# Recognition of a loop and its flanking helices in hbmJ

A lysine projected from a surface loop of the target, beside a hydrophobic patch formed mostly by helices. The target was the methoxymalonate biosynthesis protein hbmJ from Actinomycetes, possibly a single domain of it, and the binder was an antibody Fv. All structures and binding outcomes here came from computer prediction, and none was measured.

Target sequence: MTIEQETGEAVATPAGIEEQLVSYLEERTKARVTPDQDLFRSGVVSSMFAMELIVYLEKEYQVSIAGGDLKLDNFRSVAAMTSLLLRLRGSSDAVGDA

Starting antibody: VH: QVQLVQSGAEVKKPGASVKVSCKASGYTFTNYIIHWVRQAPGQGLEWVGWIIIIDGRTFYAQKFRGRVTMTRDTSISTAYMELSRLRSDDTAVYYCARDPDEGYLPANYFDPWGRGTLVTVSS VL: QAVLTQPPSVSGAPGQRVTISCTGSSSNIGAGDSVHWYQQLPGTAPKLLIYENNERPSGVPDRFSGSKSGTSASLAITGLQAEDEADYYCQSFDDSSGGPVFGGGTQLTVL

Predicted complex (target, then binder):
């Protein structure tokens, strides 16, 4: 519990997720981040850093990211990760294979 | 130069298993993902699965789940694909191929490819 | 049955331009997944020809080019040469199956 704030429901909206991920990345990388920015091409995220990012996403959003969901393009931008997280929450009953 | 050298052709009976090897050279083996792709005679390409070399995690196409096992031995830079309960329609050339992204996230395209291993399943 | 649709064959005379189409769906190319192309000469392994829609690996001549629009992609070959006679495969990622998917292949004949 690092931040005392509004409920997890506010974080669970698309806009809330994007805002949280932008803040997380700007804090970790000290670089300006926009939701559609290509994080790998811009150098904000390296492939090796991406594993730390995946662990963060799994813990923060209580999802499992495995199999086909590990594709690079799912982590290429904040918008892509938001879409991934929304899909994984919408299919939480099926995620147990991860 | 980056190379993937595969084991030689195999002839098997239905119901048997086959294990194909793929030895990597010219790059840091543990930094990349290996895919397996097969091609039946006169037919197209079919993806079988991938293995993340550093930790051994695997993901298989639905069609092969329960029959395929992918492994690696990092001490000899070699990936393996084992296919069990073989049927005649498993006759194909089996290719290993490197995912060109350095890291843990597949980019899901292939460069380079091994030369392939013909597996023939005949009754 | 291939997930991506390619014409079974195309042909052209030396020096001409040919195109090879690759048609997907909303679960792959239409979802924004990249398209890659492979050349397979007779009796050999496939070789990466185009990646990430329109990028050429080192050693691939600029007479090979790729493009993507909507749910489809295209490989163009200009200045057609006899050594271009091969099978060509498109490949993408399918979000519903969670893995790489291929076209059925196109046999290019140089007349």
């Amino acid at each position: 519990m690092t931040i005392e704030q509004e409920t997890g429901e506010a974080v669970a909206t698309p806009a809330g997720i994007e805002e949280q991920l932008v803040s997380y990345l700007e804090e970790r990388t000290k670089a300006r981040v926009t939701p559609d920015q290509d994080l790998f091409r811009s150098g904000v995220v390296s492939s090796m850093f991406a594993m730390e990012l995946i662990v963060y996403l799994e813990k923060e959003y209580q999802v499992s990211i495995a199999g086909g969901d590990l594709k690079l393009d799912n982590f290429r931008s904040v918008a892509a990760m938001t879409s991934l997280l929304l899909r994984l929450r919408g299919s939480s009953d099926a995620v147990g294979d991860a | 130069q980056v190379q993937l050298v595969q084991s030689g052709a195999e002839v098997k009976k239905p119901g048997a298993s086959v294990k194909v090897s793929c030895k990597a050279s010219g790059y840091t083996f543990t930094n990349y993902i290996i895919h397996w792709v097969r091609q039946a005679p006169g037919q197209g390409l079919e993806w079988v699965g991938w293995i993340i070399i550093i930790d051994g995690r695997t993901f298989y196409a639905q069609k092969f789940r329960g029959r395929v096992t992918m492994t690696r031995d990092t001490s000899i830079s070699t990936a393996y694909m084992e296919l069990s309960r073989l049927r005649s329609d498993d006759t194909a050339v089996y290719y290993c191929a490197r995912d060109p992204d350095e890291g843990y996230l597949p980019a899901n395209y292939f460069d380079p490819w091994g030369r392939g291993t013909l597996v023939t399943v005949s009754s | 049955q291939a997930v991506l649709t390619q014409p079974p064959s195309v042909s052209g005379a030396p020096g001409q331009r040919v195109t090879i189409s690759c048609t997907g769906s909303s679960s792959n190319i239409g979802a924004g997944d990249s398209v890659h192309w492979y050349q397979q000469l007779p009796g050999t392994a496939p070789k990466l020809l185009i990646y990430e829609n329109n990028e050429r690996p080192s050693g691939v001549p600029d007479r090979f080019s790729g493009s993507k629009s909507g749910t489809s992609a295209s490989l163009a070959i200009t200045g057609l040469q006899a050594e271009d006679e091969a099978d060509y495969y498109c490949q993408s990622f399918d979000d519903s199956s969670g893995g790489p998917v291929f076209g059925g292949g196109t046999q290019l004949t140089v007349l």

Numbering is sequential along each chain. Antibody residues are marked VH or VL, and unmarked residues belong to the target. Each variant was compared with the parent sequence, the best design up to that point, and changes were kept only where stated.

## CDR-H3 and its surroundings

At the start, CDR-H3 covered the hydrophobic patch, CDR-H2 lay against G67 and G68, and VL D33 and VL D95 formed salt bridges with the lysine, K71.

VH D101Q replaced an aspartate that only grazed S47 and L72. The variant was predicted to bind better and became the parent sequence. Glutamine packed against L72, while VH E102 lost a backbone hydrogen bond to S47. A longer, uncharged side chain probably suited the leucine better than a carboxylate, which is costly to remove from water.

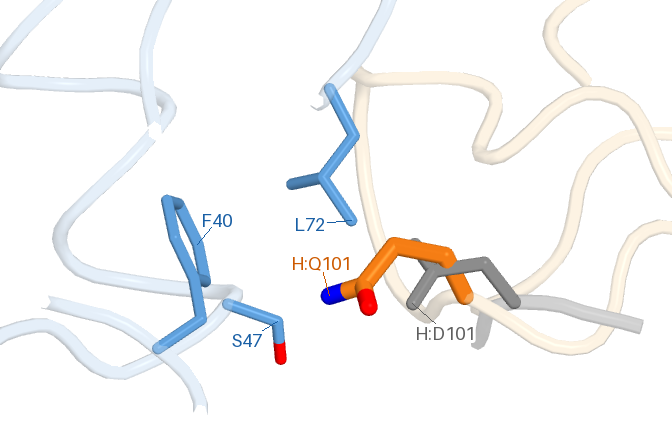
VH D101Q is shown with the old side chain gray, the new one orange, and target residues F40, S47 and L72 blue. These views use one predicted model apiece and draw its polar contacts as dashes; a bond that most other predictions lack is treated as absent in the text.

In CDR-L1, VL S34D changed a serine in faint contact with D73. The change was predicted to be neutral. It brought like charges together, and VL E55 lost its salt bridge and packing with R41. Solvent may have softened both effects.

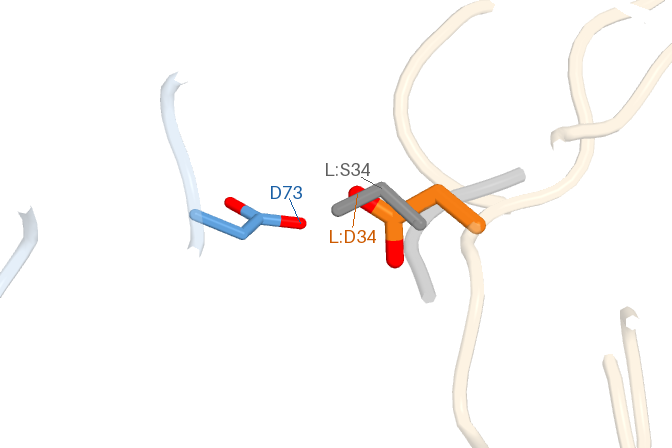
VL S34D is shown beside target D73.

VH L105W enlarged the leucine nestled among I54, L70, L72 and F75. This variant was expected to be a far weaker binder. No reliable binding arrangement emerged, so its contacts were unknown, but the rigid indole was plausibly too large for the hollow.

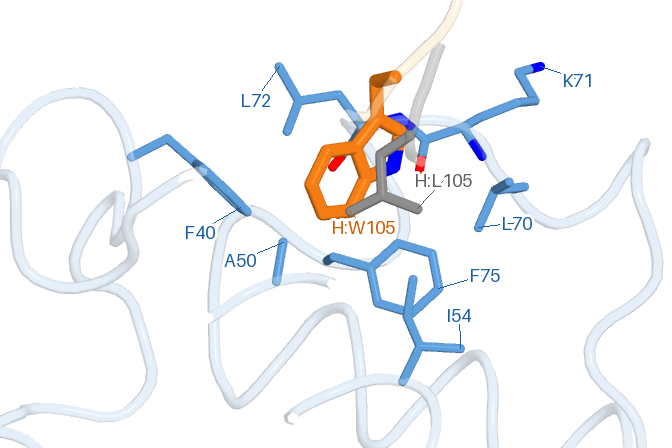
VH L105W is shown among target I54, L70, L72 and F75.

VH Y104G removed a ring that rested on M51. Predicted binding was about the same. Glycine scarcely reached M51, while VH E102 gained packing against S47, suggesting that the ring offered little net benefit.

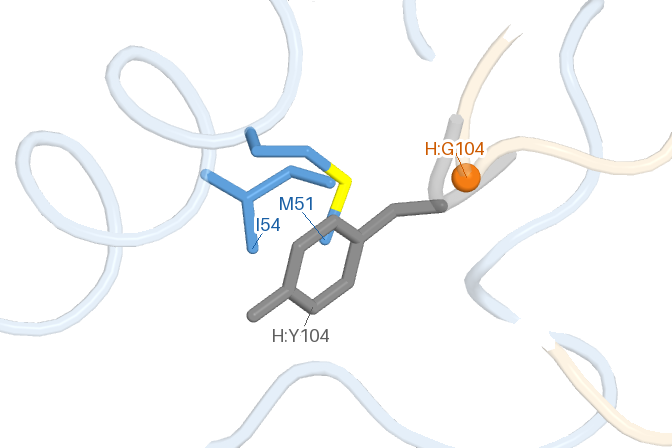
VH Y104G appears with target M51 and I54.

In CDR-H2, VH I54L altered an isoleucine at the fringe of M51. It was neither superior nor inferior by the score. Leucine made no lasting target contact, and there had probably been little to lose.

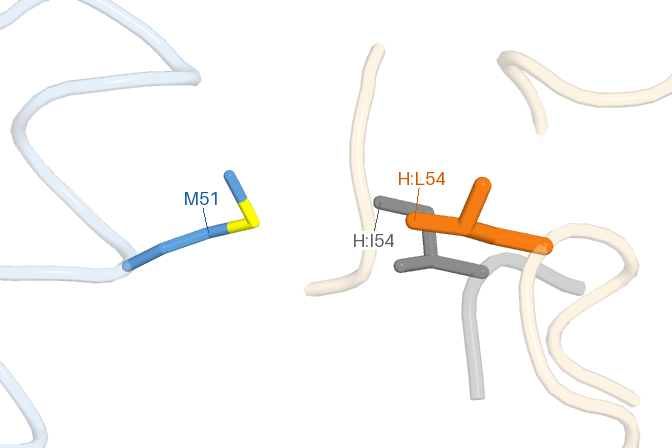
VH I54L is drawn near target M51.

VH A107G deleted a methyl group that brushed L72. The variant was predicted to bind worse. Glycine kept a similarly faint contact, so the contacts did not explain the loss; added flexibility in CDR-H3 was one possibility.

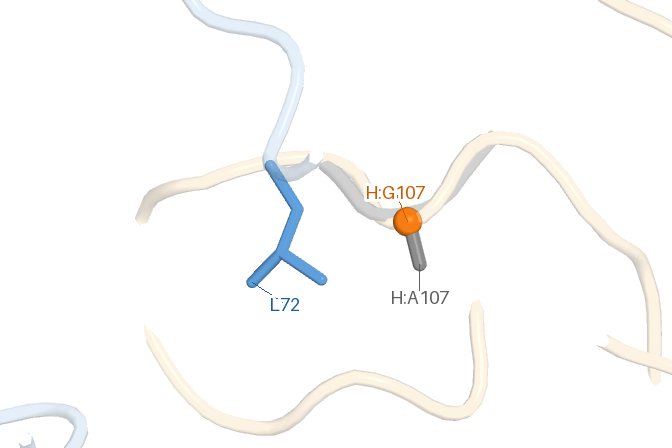
VH A107G is shown with target L72.

## Along the target loop from G67 to K71

VH F59T replaced a CDR-H2 ring lying across G67 and G68. The change was predicted to be deleterious. Threonine held no stable contact, VH W50 lost its packing against L70, and VH L105 drew away from I54. A backbone hydrogen bond between VH E102 and S47 returned, and VL E52 packed against R76. Glycines leave their backbone exposed, and a flat ring probably covered it as threonine could not.

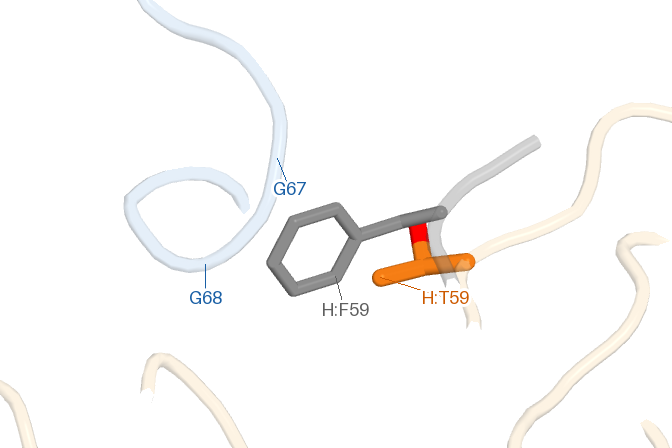
VH F59T appears with target G67 and G68.

VH P106R changed a CDR-H3 proline that pressed against L70 and shared a main-chain hydrogen bond with L72. The variant was predicted to bind far worse. Arginine hydrogen-bonded to the backbone of G67 and L70, and its main chain paired with L70 and L72. However, VH W50 lost L70, and VH F59 lost both glycines. The long, charged side chain apparently displaced packing worth more than its new bonds.

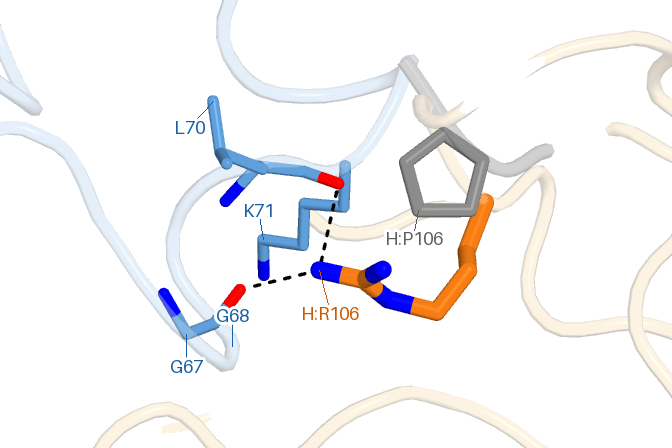
VH P106R is drawn with target G67, G68, L70 and K71.

VH P106M put methionine in place of the same proline beside L70 and L72. The result was inferior by the score. Methionine packed against L70 and made main-chain hydrogen bonds with L70 and L72, but VH W50 again lost L70. Even without a charge, a long side chain seemed to crowd its neighbor.

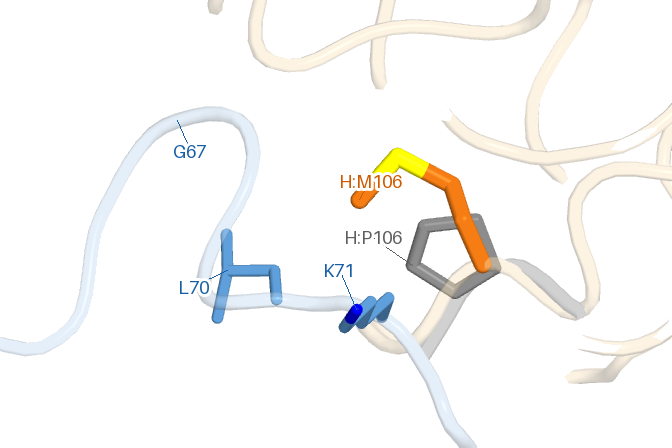
VH P106M is shown with target G67, L70 and K71.

VL D33E lengthened an acid that paired with K71 and lay close to D73. No real change in binding was predicted. Glutamate kept both the salt bridge and the like-charged neighbor, suggesting that length mattered little here. VL E52 and VL E55 lost their respective salt bridges with R76 and R41 at no evident cost.

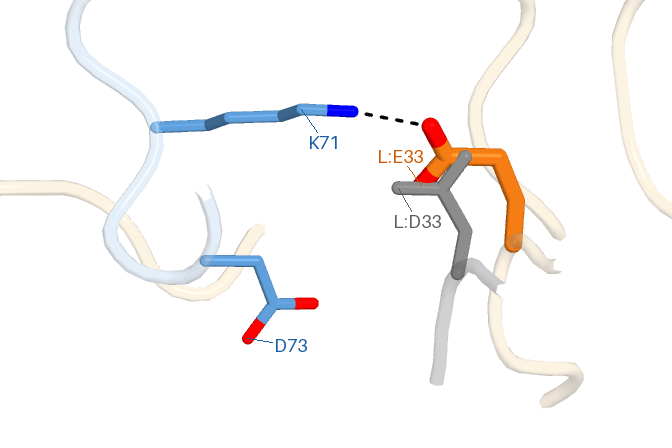
VL D33E appears with target K71 and D73.

## The hydrophobic patch and its rim

VH L105M exchanged the leucine seated against I54, L70, L72 and F75. The variant was expected to bind about as well as the parent sequence. Methionine gave up L70, retained the others and reached F40 and A50. Its flexible chain probably adapted to the hollow without fitting it better.

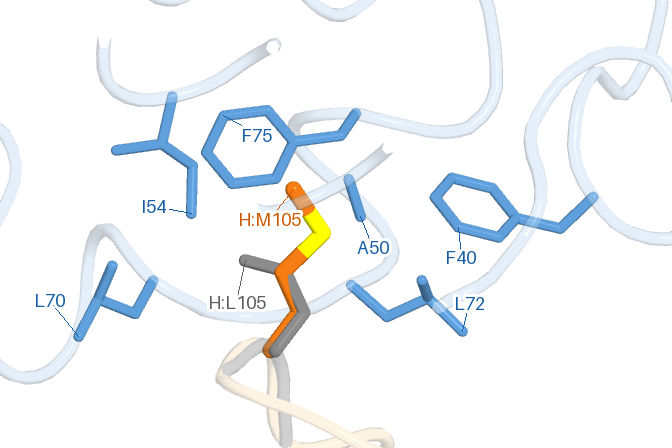
VH L105M is shown among target F40, A50, I54, L70, L72 and F75.

VH E102S shortened a glutamate in marginal contact with S47. This was predicted to be neutral. Serine skimmed S47 and L72, and VH L105 gained contact with F40. The charge at this position appeared dispensable.

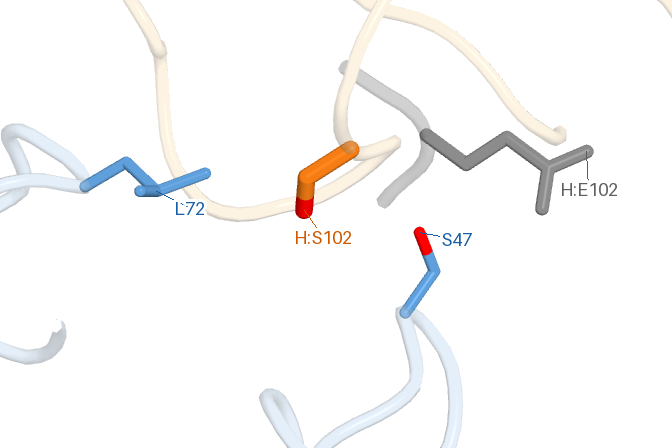
VH E102S is drawn with target S47 and L72.

VH W50N removed an indole that leaned on G67 and L70. By the score, the variant was about level with the parent sequence. Asparagine made no persistent contact, VH F59 lost G68, and VH P106 lost its packing against L70. Gains elsewhere may have compensated: VH E102 formed a backbone hydrogen bond to S47, and VL E52 packed against R76.

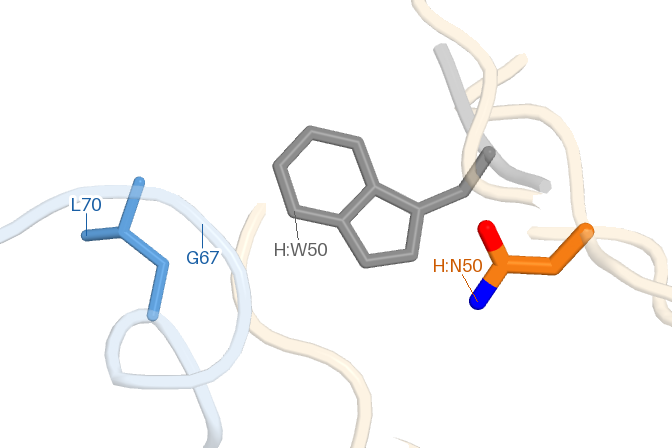
VH W50N appears with target G67 and L70.

VH A107F placed a ring where alanine had lightly touched L72. A weaker binder was expected. Phenylalanine packed against F40 and L72, and only the packing of VL E55 against R41 was lost, so the contacts offered little explanation. Since glycine also fared worse, alanine may have supported the loop's shape without crowding it.

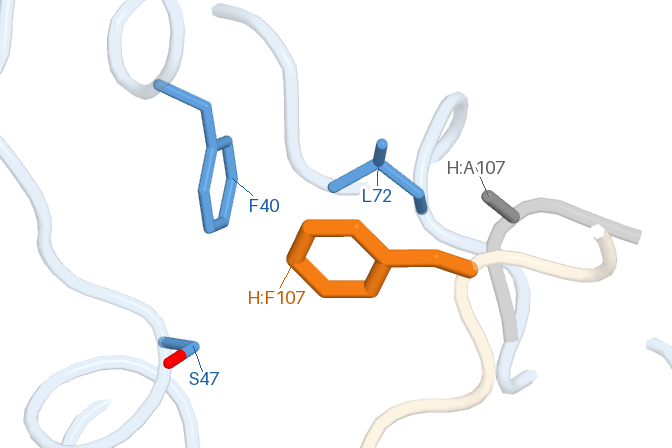
VH A107F is shown with target F40, S47 and L72.

VH Y104V substituted valine for the tyrosine resting on M51. The change was predicted to be beneficial and joined VH D101Q in the parent sequence. Valine still packed against M51, although VL E55 lost its packing against R41. A compact, branched side chain probably preserved the contact that glycine had weakened, while fitting more easily than tyrosine.

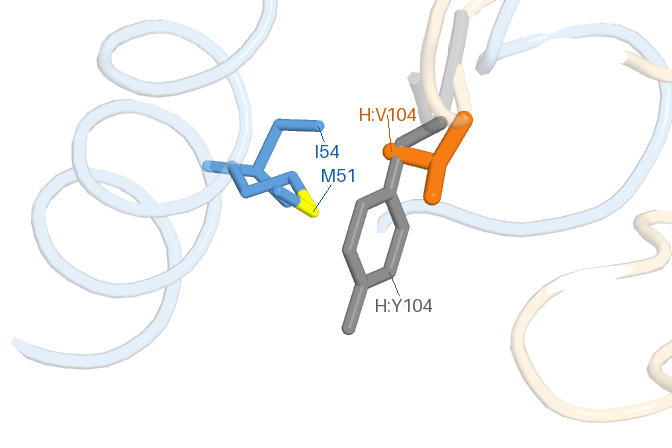
VH Y104V is drawn with target M51 and I54.

## Around L70 and the adjoining backbone

VH P106V replaced the proline, which now lay against both L70 and K71 and still hydrogen-bonded to L72. Predicted binding was essentially unchanged. Valine packed against L70 and paired its main chain with L70 and L72, while VH L105 gained A50 and VL E55 regained R41. Unlike proline, valine has a backbone NH to donate, a benefit that its bulk may have offset.

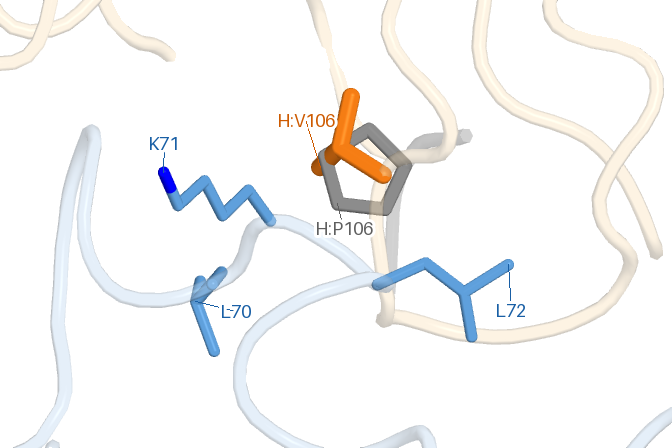
VH P106V appears with target L70, K71 and L72.

In CDR-H2, VH R57M changed an arginine that only just reached L70. The variant was predicted to bind worse. Methionine touched L70 equally lightly, but VH W50 lost G67. Arginine may have helped to position its neighbors, although the contacts left the cause uncertain.

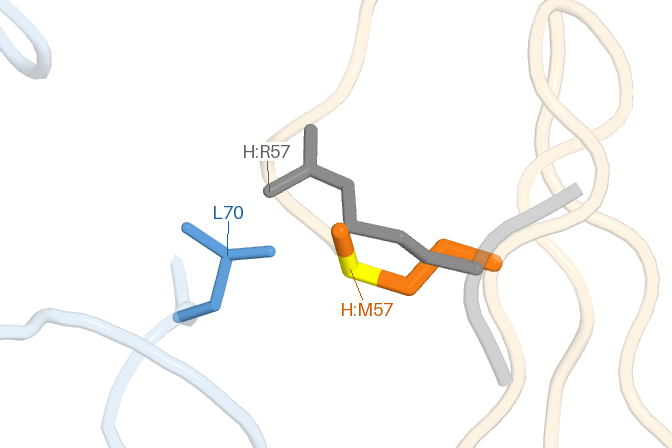
VH R57M is shown near target L70.

VH P106A substituted alanine for the proline that contacted L70 and K71 and bonded to the L72 backbone. The variant was superior by the score, and the change was kept. Alanine gave up the packing but made main-chain hydrogen bonds with L70 and L72. Every replacement tried here made those bonds, so its advantage probably lay in making them with the least bulk.

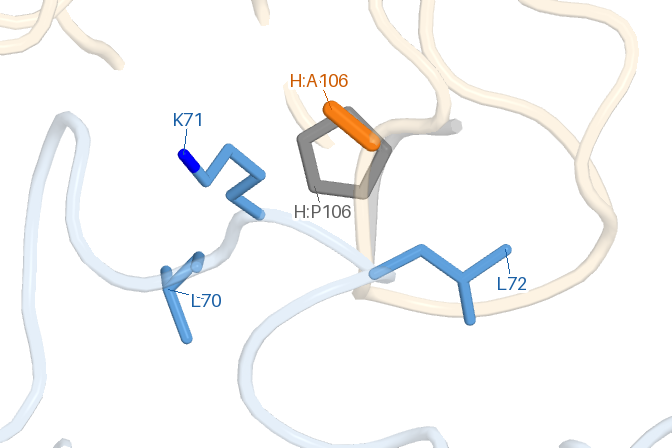
VH P106A is drawn with target L70, K71 and L72.

## The interface as a whole

The best design carried VH D101Q, VH Y104V and VH P106A. It was predicted to bind far better than the starting antibody, and its interface was modelled with confidence.

Final antibody: VH: QVQLVQSGAEVKKPGASVKVSCKASGYTFTNYIIHWVRQAPGQGLEWVGWIIIIDGRTFYAQKFRGRVTMTRDTSISTAYMELSRLRSDDTAVYYCARDPQEGVLAANYFDPWGRGTLVTVSS VL: QAVLTQPPSVSGAPGQRVTISCTGSSSNIGAGDSVHWYQQLPGTAPKLLIYENNERPSGVPDRFSGSKSGTSASLAITGLQAEDEADYYCQSFDDSSGGPVFGGGTQLTVL

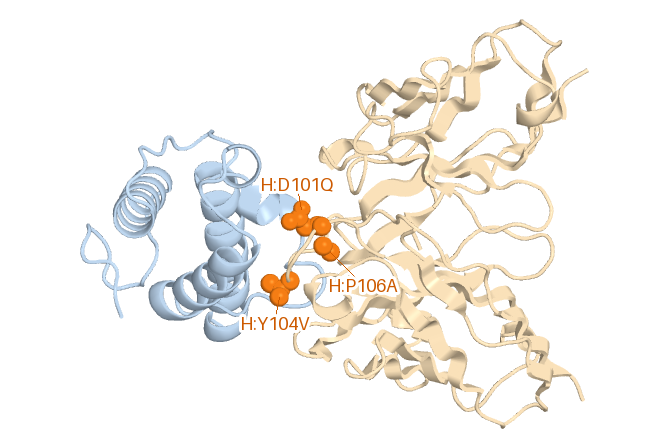
The final complex is shown with the target pale blue, the antibody pale orange, and side chains that differ from the start as orange spheres.

The predictions favored a compact CDR-H3 whose backbone paired with L70 and L72. They preferred glutamine to aspartate at VH 101 against L72, valine at VH 104 against M51, leucine or methionine at VH 105 in the hydrophobic hollow, and alanine at VH 106 and VH 107. In CDR-H2, they favored keeping the ring of VH F59 over G67 and G68, along with VH R57. Acids at VL 33 and VL 95 and the ring of VL F93 surrounded K71, although their removal was never tested.

The predictions tolerated the changes tried at VH 50, VH 54, VH 102 and VL 34. They disfavored tryptophan at VH 105, long side chains at VH 106, and either glycine or a large ring at VH 107, even where the larger residue added contacts.